The target is a YokE-like PH domain-containing protein from a Clostridia bacterium.

Target sequence: MKQELEQKIQKILASNFETPSIFRTVLKKELAITEKEEILDIVNIQREYADAVKKTQIYSPAVLLIATTYGLIVVEEGQTALELDYGGYRIRHIMYSKIQCLEFDTCLLLGVFKLVLGTGNEPDLLIEFNTARNYYEFEALVDNVRRKMVENERALHA

Starting minibinder sequence: SSDKEAEEILQLIKREYLEAKRRGSYRQPDPDDPKEWEFLRARLRRMGFTEKQIDNIIRRMREFVRANQ

In silico complex, binder last:
Amino acid sequence: MKQELEQKIQKILASNFETPSIFRTVLKKELAITEKEEILDIVNIQREYADAVKKTQIYSPAVLLIATTYGLIVVEEGQTALELDYGGYRIRHIMYSKIQCLEFDTCLLLGVFKLVLGTGNEPDLLIEFNTARNYYEFEALVDNVRRKMVENERALHA
Amino acid sequence: SSDKEAEEILQLIKREYLEAKRRGSYRQPDPDDPKEWEFLRARLRRMGFTEKQIDNIIRRMREFVRANQ
């Protein structure tokens, strides 16, 4: 495991109350990640508040993206009411072999990461992010996901 | 958020615009469409910048886009 990746993981594992507890549970491999899977990269999109000072209403929930040896795991905190608890979470597993197209574009602090999936039964993945916060992390994630998509394509046709 | 942080964000947005233009991105802003800038204004507000800082960033970005079309 790269030292930079280990530091990103440890930051979340030691995290304060700004980071949803489900992110720690998943990174400890207590849920969603099997022992045989290796974590290759992560992107932690911090929650965005409607008012950056008061922090009483969430505008955009936190999202953790985990690239593993088998696919992308997307952990999204549940929606929140004001100062109440965060209800639940959503975890989505996307195998690299199911990704038809990867789109990545940025402008004016808006980043868009999109995965087009190969069946009509699963919605595409669309993640918007603030490029001032996550551009380089998403750039690295895109490289990892694309590399795995190529590796899986070659394995299927070998 | 300080005026130094506001300046750093402006330089980042300029860099993003130039890269997007070079790539031929469909996300290039129209400097004369006020709706085009409302997303950026809202995001800057949620980042904690003051209205004065936001107005300065938006004005300078619109000027920058006009100069580089």
């Amino acid at each position: 495991m790269k030292q930079e990746l280990e530091q990103k993981i440890q930051k979340i594992l030691a995290s304060n109350f700004e980071t949803p507890s489900i992110f720690r549970t998943v990174l400890k491999k207590e849920l969603a990640i099997t022992e045989k899977e290796e974590i290759l990269d992560i992107v932690n999109i911090q929650r965005e508040y409607a008012d950056a000072v008061k922090k009483t209403q969430i505008y955009s929930p936190a999202v953790l993206l985990i690239a593993t040896t088998y696919g992308l795991i997307v952990v999204e905190e549940g929606q929140t009411a004001l100062e109440l608890d965060y209800g639940g979470y959503r975890i989505r597993h996307i195998m690299y072999s199911k990704i038809q197209c990867l789109e990545f574009d940025t402008c004016l602090l808006l980043g868009v990461f999109k995965l087009v999936l190969g069946t009509g039964n699963e919605p595409d993945l669309l993640i918007e992010f603030n490029t001032a916060r996550n551009y380089y992390e998403f750039e690295a994630l895109v490289d990892n996901v694309r590399r795995k998509m190529v590796e899986n394509e070659r394995a299927l046709h070998a | 958020s300080s005026d130094k942080e506001a300046e750093e964000i402006l330089q980042l947005i300029k860099r993003e615009y130039l890269e997007a233009k070079r790539r031929g991105s469909y996300r290039q802003p129209d400097p004369d469409d006020p709706k085009e800038w409302e997303f950026l204004r809202a995001r800057l507000r949620r980042m904690g910048f003051t209205e004065k800082q936001i107005d300065n960033i938006i004005r300078r970005m619109r000027e920058f886009v006009r100069a580089n079309q």

All structures and binding effects described here come from computation rather than measurement.

In the first round, F39I and R43Y together are predicted to make the binder bind the target far worse. Both positions lie in the binder's second helix. Phe39 rests against target Leu110, while Arg43 forms a salt bridge with target Glu48, hydrogen-bonds to the backbone of Leu109 and Phe129, and lies against Leu109 and Asn130. The variant has no reliable modelled pose, so its new contacts are unknown. Tyrosine lacks arginine's charge and flexibility, a plausible cause, although F39I may contribute.

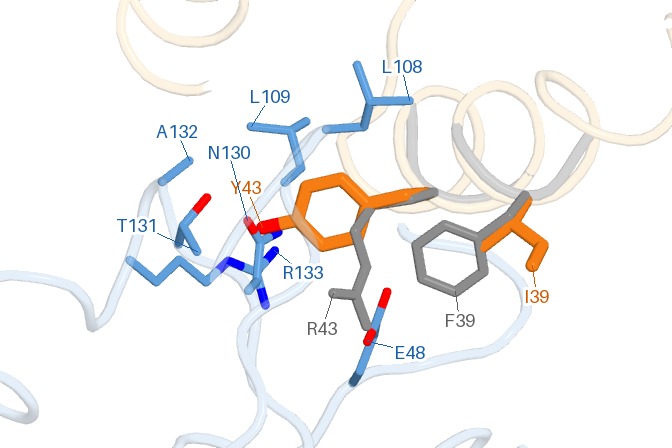
R43Y and F39I laid onto the earlier pose near target Glu48, Leu109 and Asn130, with old side chains gray, new ones orange and target residues blue. Throughout, dashed lines are the polar contacts of just the one model drawn; the discussion ignores those that don't recur across predictions.

The next round pairs I13V with D32N and is classed as affinity-enhancing in the prediction. In the binder's first helix, Val13 covers target Leu108 and Leu109 just as the larger isoleucine does. Loop position 32 has no lasting contact before or after. Elsewhere, binder Met47 reaches target Ala132, and Arg43 gives up its salt bridge and earlier backbone hydrogen bonds while gaining contact with target Leu110. A smaller side chain may let the helices settle differently, but neither mutation is tested alone. Both are carried forward.

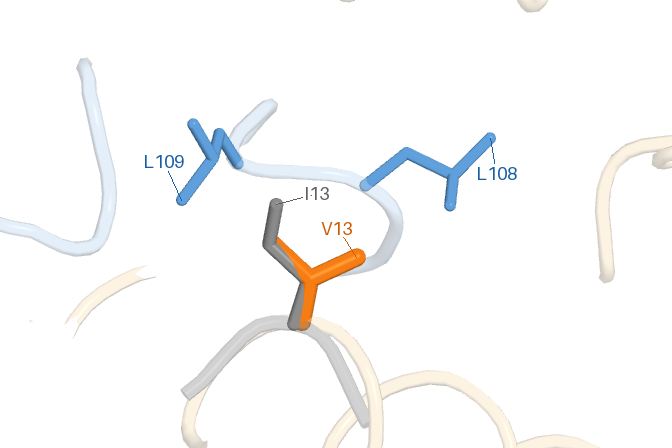
I13V beside target Leu108 and Leu109.

Predicted affinity after R27K and E36L is greatly reduced. Arg27, in a binder loop, lies against target Asp105, and lysine fails to hold that contact despite having the same charge. In the second helix, Leu36 meets target Leu108 more fully than glutamate does, but binder Leu40 loses its contact with that same leucine. The added hydrophobic contact may therefore only replace an existing one. The pair is discarded.

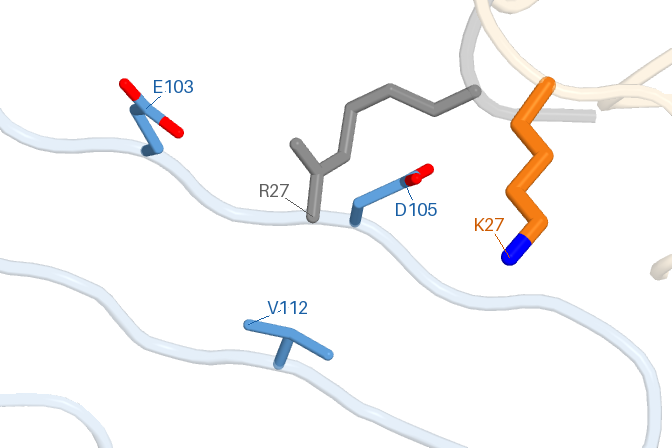
R27K near target Glu103, Asp105 and Val112.

With V13Y and R23K, affinity appears far lower in the model than that of the best design so far. Tyr13 still covers target Leu108 and Leu109, but binder Ile9 and Leu40 lose contacts with this leucine pair, suggesting that the ring crowds its neighbors. Lys23, also in the first helix, loses the salt bridge that arginine makes with target Asp105. New contacts from binder Arg45 to target Asp51 and Ala52 do not rescue the variant.

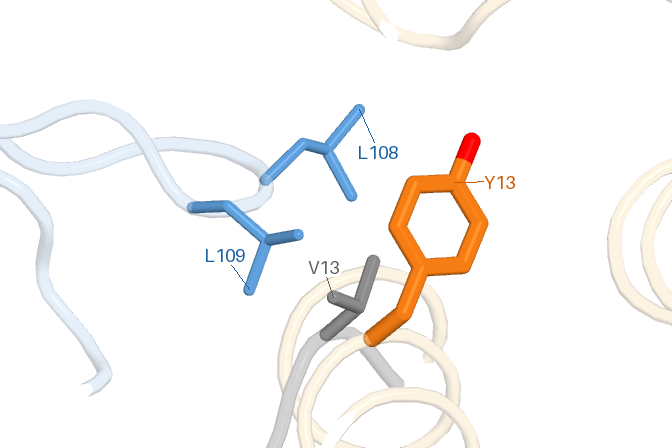
V13Y beside target Leu108 and Leu109.

Within the binder's second helix, L44I and R45P are predicted to decrease affinity sharply. Leu44 sits against target Leu109, while Arg45 only grazes target Ala52. The variant cannot be placed on the target with confidence. Proline lacks the amide hydrogen that a helix needs, and isoleucine branches close to the backbone, so either could disturb this stretch. Neither is kept.

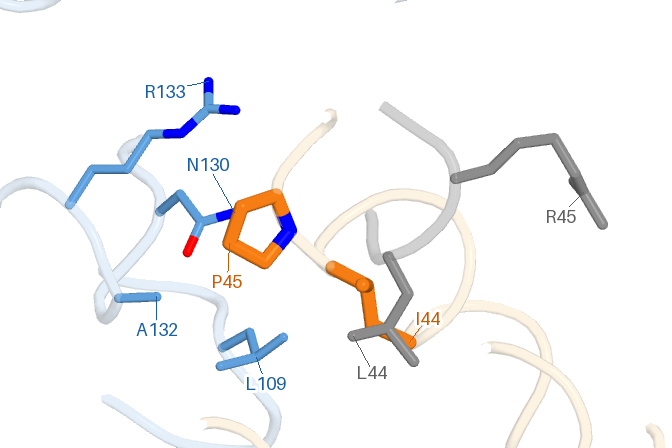
R45P and L44I laid onto the earlier pose near target Leu109, Asn130, Ala132 and Arg133.

The computed effect of V13Y with S25R is strongly detrimental. This time Tyr13 reaches target Leu108 alone, and binder Ile9 again loses target Leu109. In the loop, Arg25 gives up serine's light touch on target Asp105, and the salt bridge from binder Arg23 disappears too. Both designs containing Tyr13 fare badly and displace Ile9, which suggests that the ring is too bulky here, though each carries another mutation. Val13 stays.

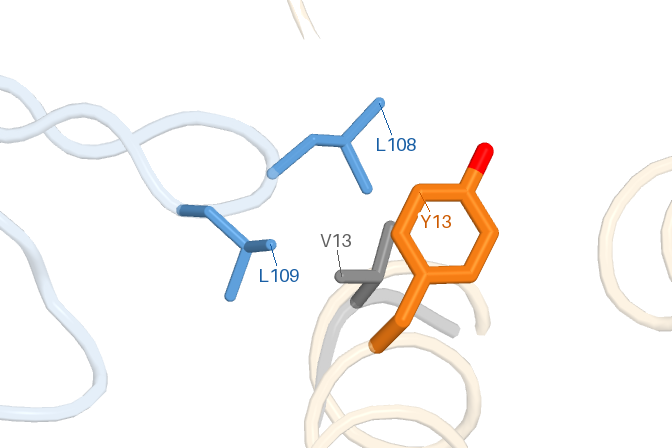
V13Y against target Leu108 and Leu109.

R43K and L44P are expected to make the binder bind much worse. In the best design so far, Arg43 hydrogen-bonds to the backbone of target Leu108 and lies along Leu109 and Leu110, with binder Leu44 also against Leu109. No dependable pose emerges for the variant. Lysine keeps the charge but lacks arginine's broad hydrogen-bonding group. Because proline could by itself break the helix, this round says little about lysine alone.

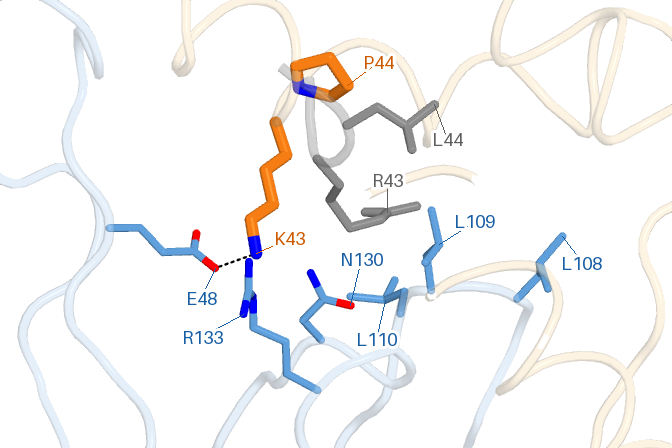
R43K and L44P near target Glu48, Leu108, Leu109 and Leu110.

The prediction classes P29F with M47Y as affinity-enhancing. Phe29, in the binder's loop, retains proline's contact with target Leu108 and offers it a broader hydrophobic face. At the end of the second helix, Tyr47 keeps methionine's contact with target Ala132, extends to Arg133, and adds a hydrogen bond to that residue through its own backbone. Binder Glu16, Arg27 and Arg45 gain contact with target Leu108, Cys107 and Asp51, respectively. Arg23 loses its salt bridge to target Asp105, so that bridge appears dispensable. Wider coverage may explain the gain, and both aromatic residues are carried forward.

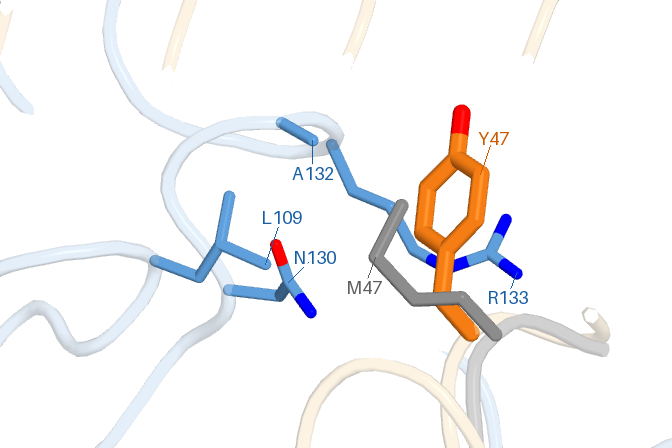
M47Y near target Leu109, Asn130, Ala132 and Arg133.

After L12A and Q28N, modelled affinity is much reduced. Leu12, in the binder's first helix, spans target Leu109 and Ala132, whereas alanine only brushes Ala132. In the loop, Asn28 loses glutamine's faint contact with target Cys107. Binder Leu40 and Arg43 also come away from target Leu109. New polar contacts form through binder Arg46 and Tyr47, but they apparently cannot make up for the lost hydrophobic cover. The variant is set aside.

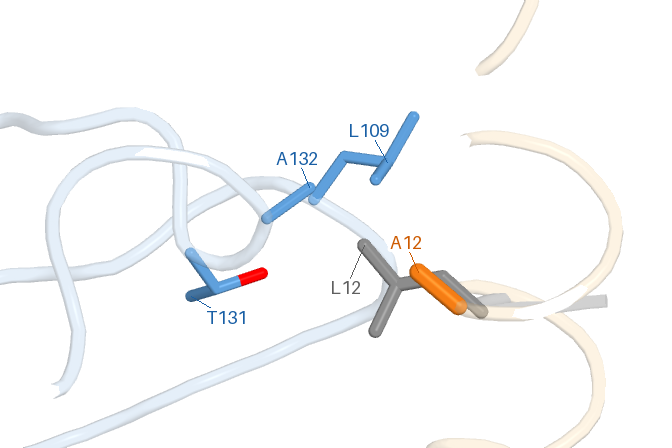
L12A near target Leu109, Thr131 and Ala132.

The variant with Y26N and R46Q has a far lower predicted affinity than the best design so far. Binder loop position 26 stays at the fringe of target Asp105 with either residue. In the second helix, Arg46 forms a salt bridge with target Glu48 and rests against Ala50 and Tyr59, while the shorter, neutral glutamine only touches Glu48. Binder Arg27 also loses its salt bridge with target Asp105. Weaker pairing with both acidic residues is a likely reason, and neither mutation is retained.

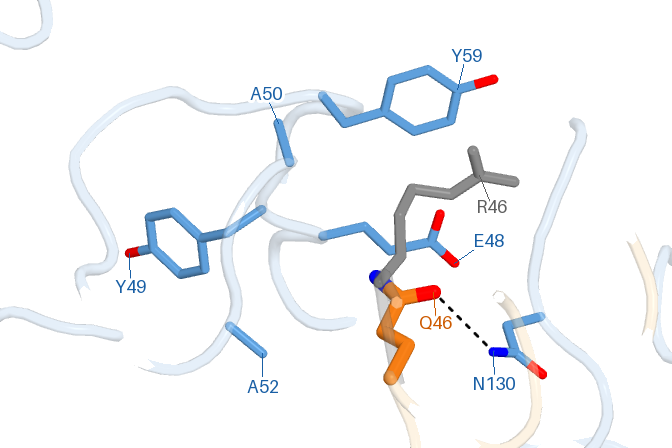
R46Q near target Glu48, Ala50 and Tyr59.

F29T and R43I greatly decrease the binder's computed affinity. The variant has no trustworthy pose to examine. Threonine offers target Leu108 much less hydrophobic surface than phenylalanine, and the isoleucine side chain cannot reproduce Arg43's hydrogen bond to the Leu108 backbone. Tyrosine, lysine and isoleucine at binder position 43 have now all accompanied large predicted losses. This points to a need for arginine, although each comes with a second mutation.

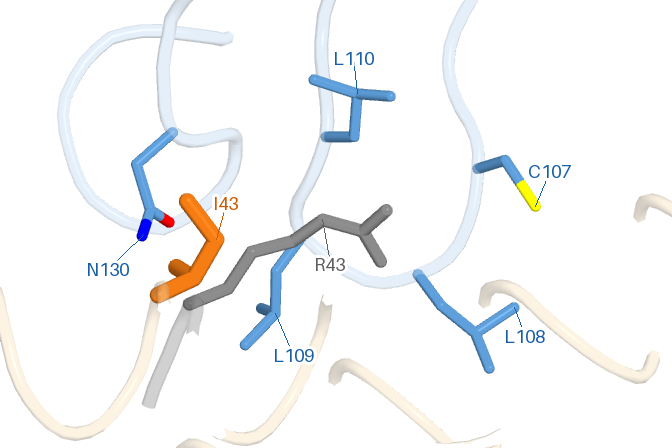
R43I laid onto the earlier pose near target Leu108, Leu109, Leu110 and Asn130.

The predicted effect of I9V with A20G, both in the binder's first helix, is beneficial. Val9 keeps isoleucine's contact with target Leu109, and position 20 makes no persistent contact as alanine or glycine. The contact gained is elsewhere, between binder Arg27 and target Asp105. Trimming these side chains may allow a closer fit, but the contacts do not establish why the design improves. Both mutations are carried forward.

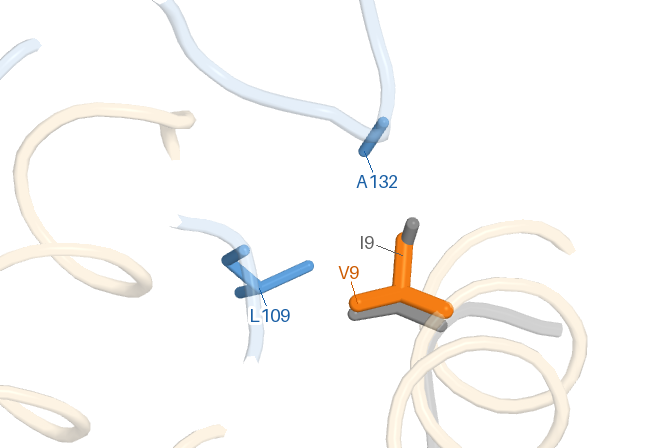
I9V beside target Leu109 and Ala132.

V9I and E16Q are predicted to make the binder bind far worse. Restored Ile9 still meets target Leu109. Gln16, in the same helix, preserves glutamate's contact with target Leu108 and its hydrogen bonds to the Leu109 backbone and Thr131. Farther away, binder Leu40 loses target Leu109, and Tyr47 moves from target Ala132 and Arg133 toward Leu109 and Asn130. A neutral amide generally accepts hydrogen bonds less strongly than a carboxylate, which may matter, but the contacts at the mutated positions do not explain the drop. The pair is dropped.

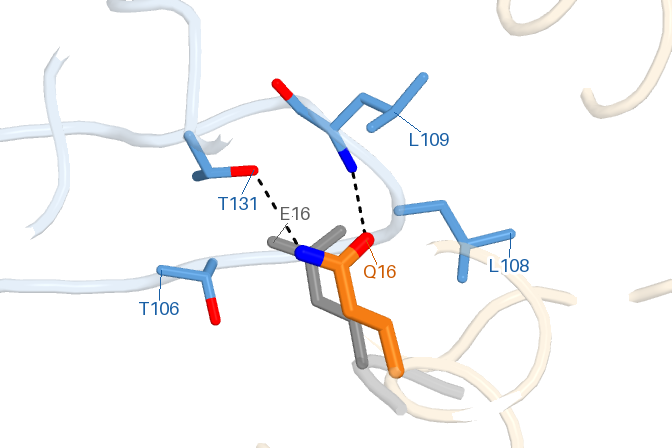
E16Q near target Thr106, Leu108, Leu109 and Thr131.

E16S with F29M is classed as strongly affinity-reducing in the model. The binder's placement becomes too uncertain to assign contacts. Serine is probably too short to bridge the target's Leu109 backbone and Thr131 as glutamate does, and methionine replaces the flat ring against target Leu108 with a flexible chain. Either change could loosen the hold on this loop, and neither is kept.

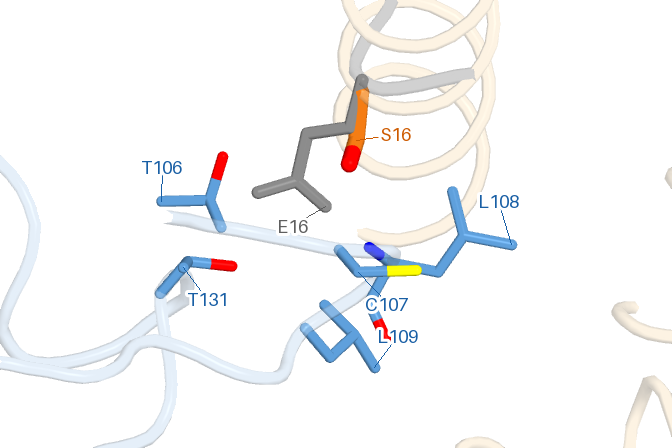
E16S laid onto the earlier pose near target Leu108, Leu109 and Thr131.

Expected affinity after V9T and E16D is greatly reduced. Thr9 still touches target Leu109 but brings a polar hydroxyl to a hydrophobic contact. Asp16 keeps the charge and the hydrogen bonds, yet the shorter side chain lies against target Thr131 instead of Leu108. Binder Tyr47 also loses its backbone hydrogen bond to target Arg133. Taken with the glutamine and serine variants, this suggests that position 16 needs both glutamate's length and its charge, though none of the three is tested alone. Val9 and Glu16 remain.

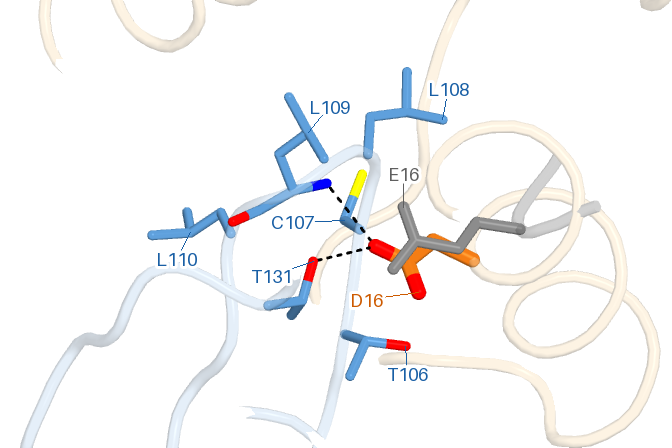
E16D near target Leu108, Leu109 and Thr131.

With Y26T and R46K, predicted affinity seems far lower than that of the best design so far. Thr26 gains hydrogen bonds to target Asp105, which tyrosine only skims. Lys46, however, makes just glancing contacts around target Glu48 and Tyr59, without arginine's salt bridge. Binder Val13 and Glu16 also lose target Leu108. Since neither glutamine nor lysine reproduces Arg46's contacts, its long side chain and flat, charged tip probably matter together. The variant is discarded.

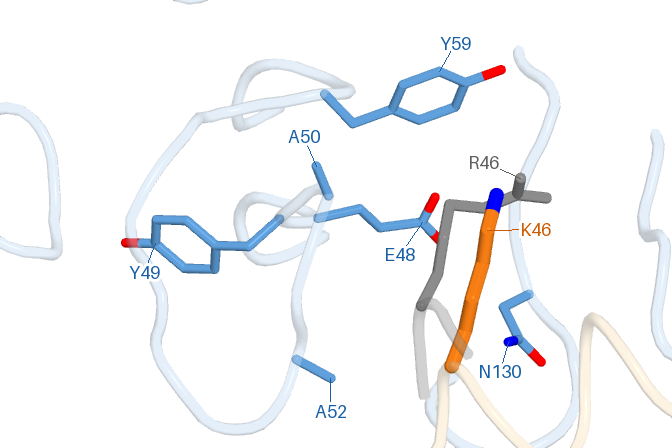
R46K near target Glu48, Ala50, Tyr59 and Asn130.

In the binder's second helix, L40A and R45Y sharply decrease modelled affinity. Leu40 lies against target Leu108 and Leu109, which alanine scarcely reaches. Arg45 rests on target Asp51 and shares a backbone-to-backbone hydrogen bond with Ala52, while tyrosine only brushes that loop. The variant thus loses both hydrophobic bulk and a positive charge beside an acidic residue, and either could account for the result. Neither mutation is carried forward.

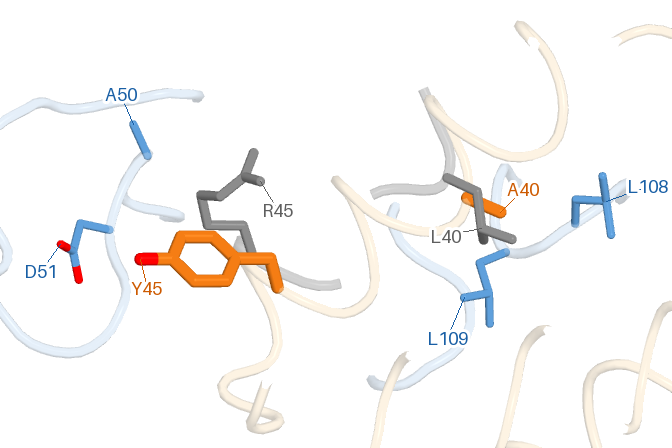
R45Y and L40A near target Ala50, Asp51, Leu108 and Leu109.

The predicted effect of R27H with Y47K is detrimental, though less so than in the other unfavorable rounds. Arg27 forms a salt bridge and a backbone hydrogen bond with target Asp105 and also reaches Val112. The shorter, mostly neutral histidine touches Cys107 instead. Lys47 keeps target Ala132 but loses Arg133, whose positive charge may repel it. The binder shifts, and its Leu12 and Glu16 lose contact with target Ala132 and Leu108, respectively. Arg27 and Tyr47 stay.

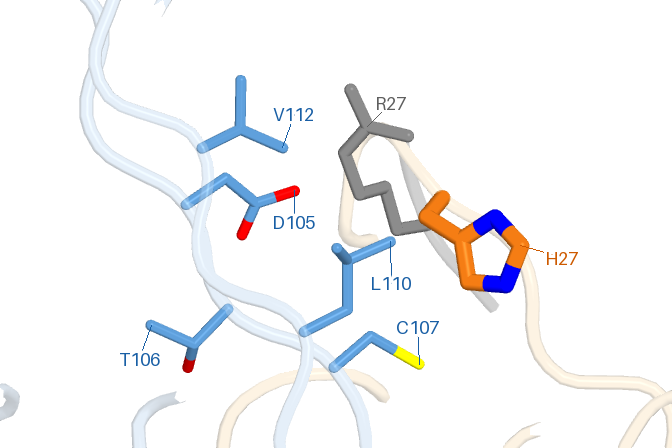
R27H near target Asp105, Cys107 and Val112.

The best design overall carries I9V, I13V, A20G, P29F, D32N and M47Y. It is predicted to bind far better than the starting design, with a confidently modelled interface.

Final sequence: SSDKEAEEVLQLVKREYLEGKRRGSYRQFDPNDPKEWEFLRARLRRYGFTEKQIDNIIRRMREFVRANQ

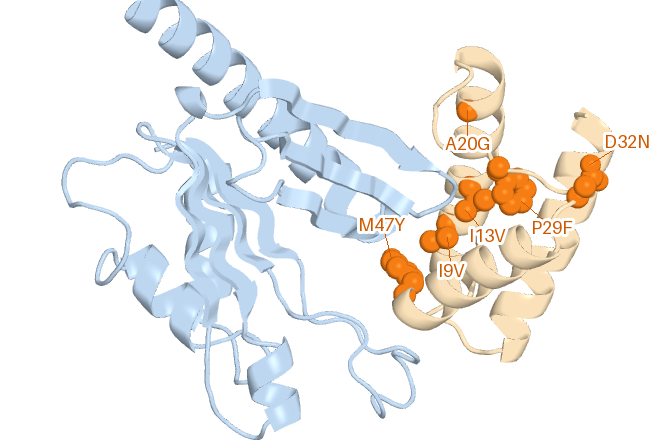
The final complex, with the target pale blue, the binder pale orange and the side chains that differ from the start as orange spheres.

Against this target, the predictions favor a binder that encloses the loop bearing Leu108 and Leu109 in hydrophobic side chains. In the best design these are compact valines at binder positions 9 and 13, leucines at 12, 40 and 44, and phenylalanine at 29. Binder Glu16 and Arg43 add hydrogen bonds to the same loop's backbone, and Glu16 also engages target Thr131. Around this center, the predictions favor binder Arg27 at target Asp105, Arg45 at Asp51, Arg46 at Glu48, and Tyr47 across Ala132 and Arg133.

They disfavor a bulky ring at binder position 13, alanine in place of Leu12 or Leu40, proline within the second helix, and even conservative replacements for Glu16 or the interface arginines. Binder Glu51 remains close to target Asp51, a like-charge pairing that no round tests. Because every round changes two residues, these preferences are inferences from paired mutations and their modelled contacts.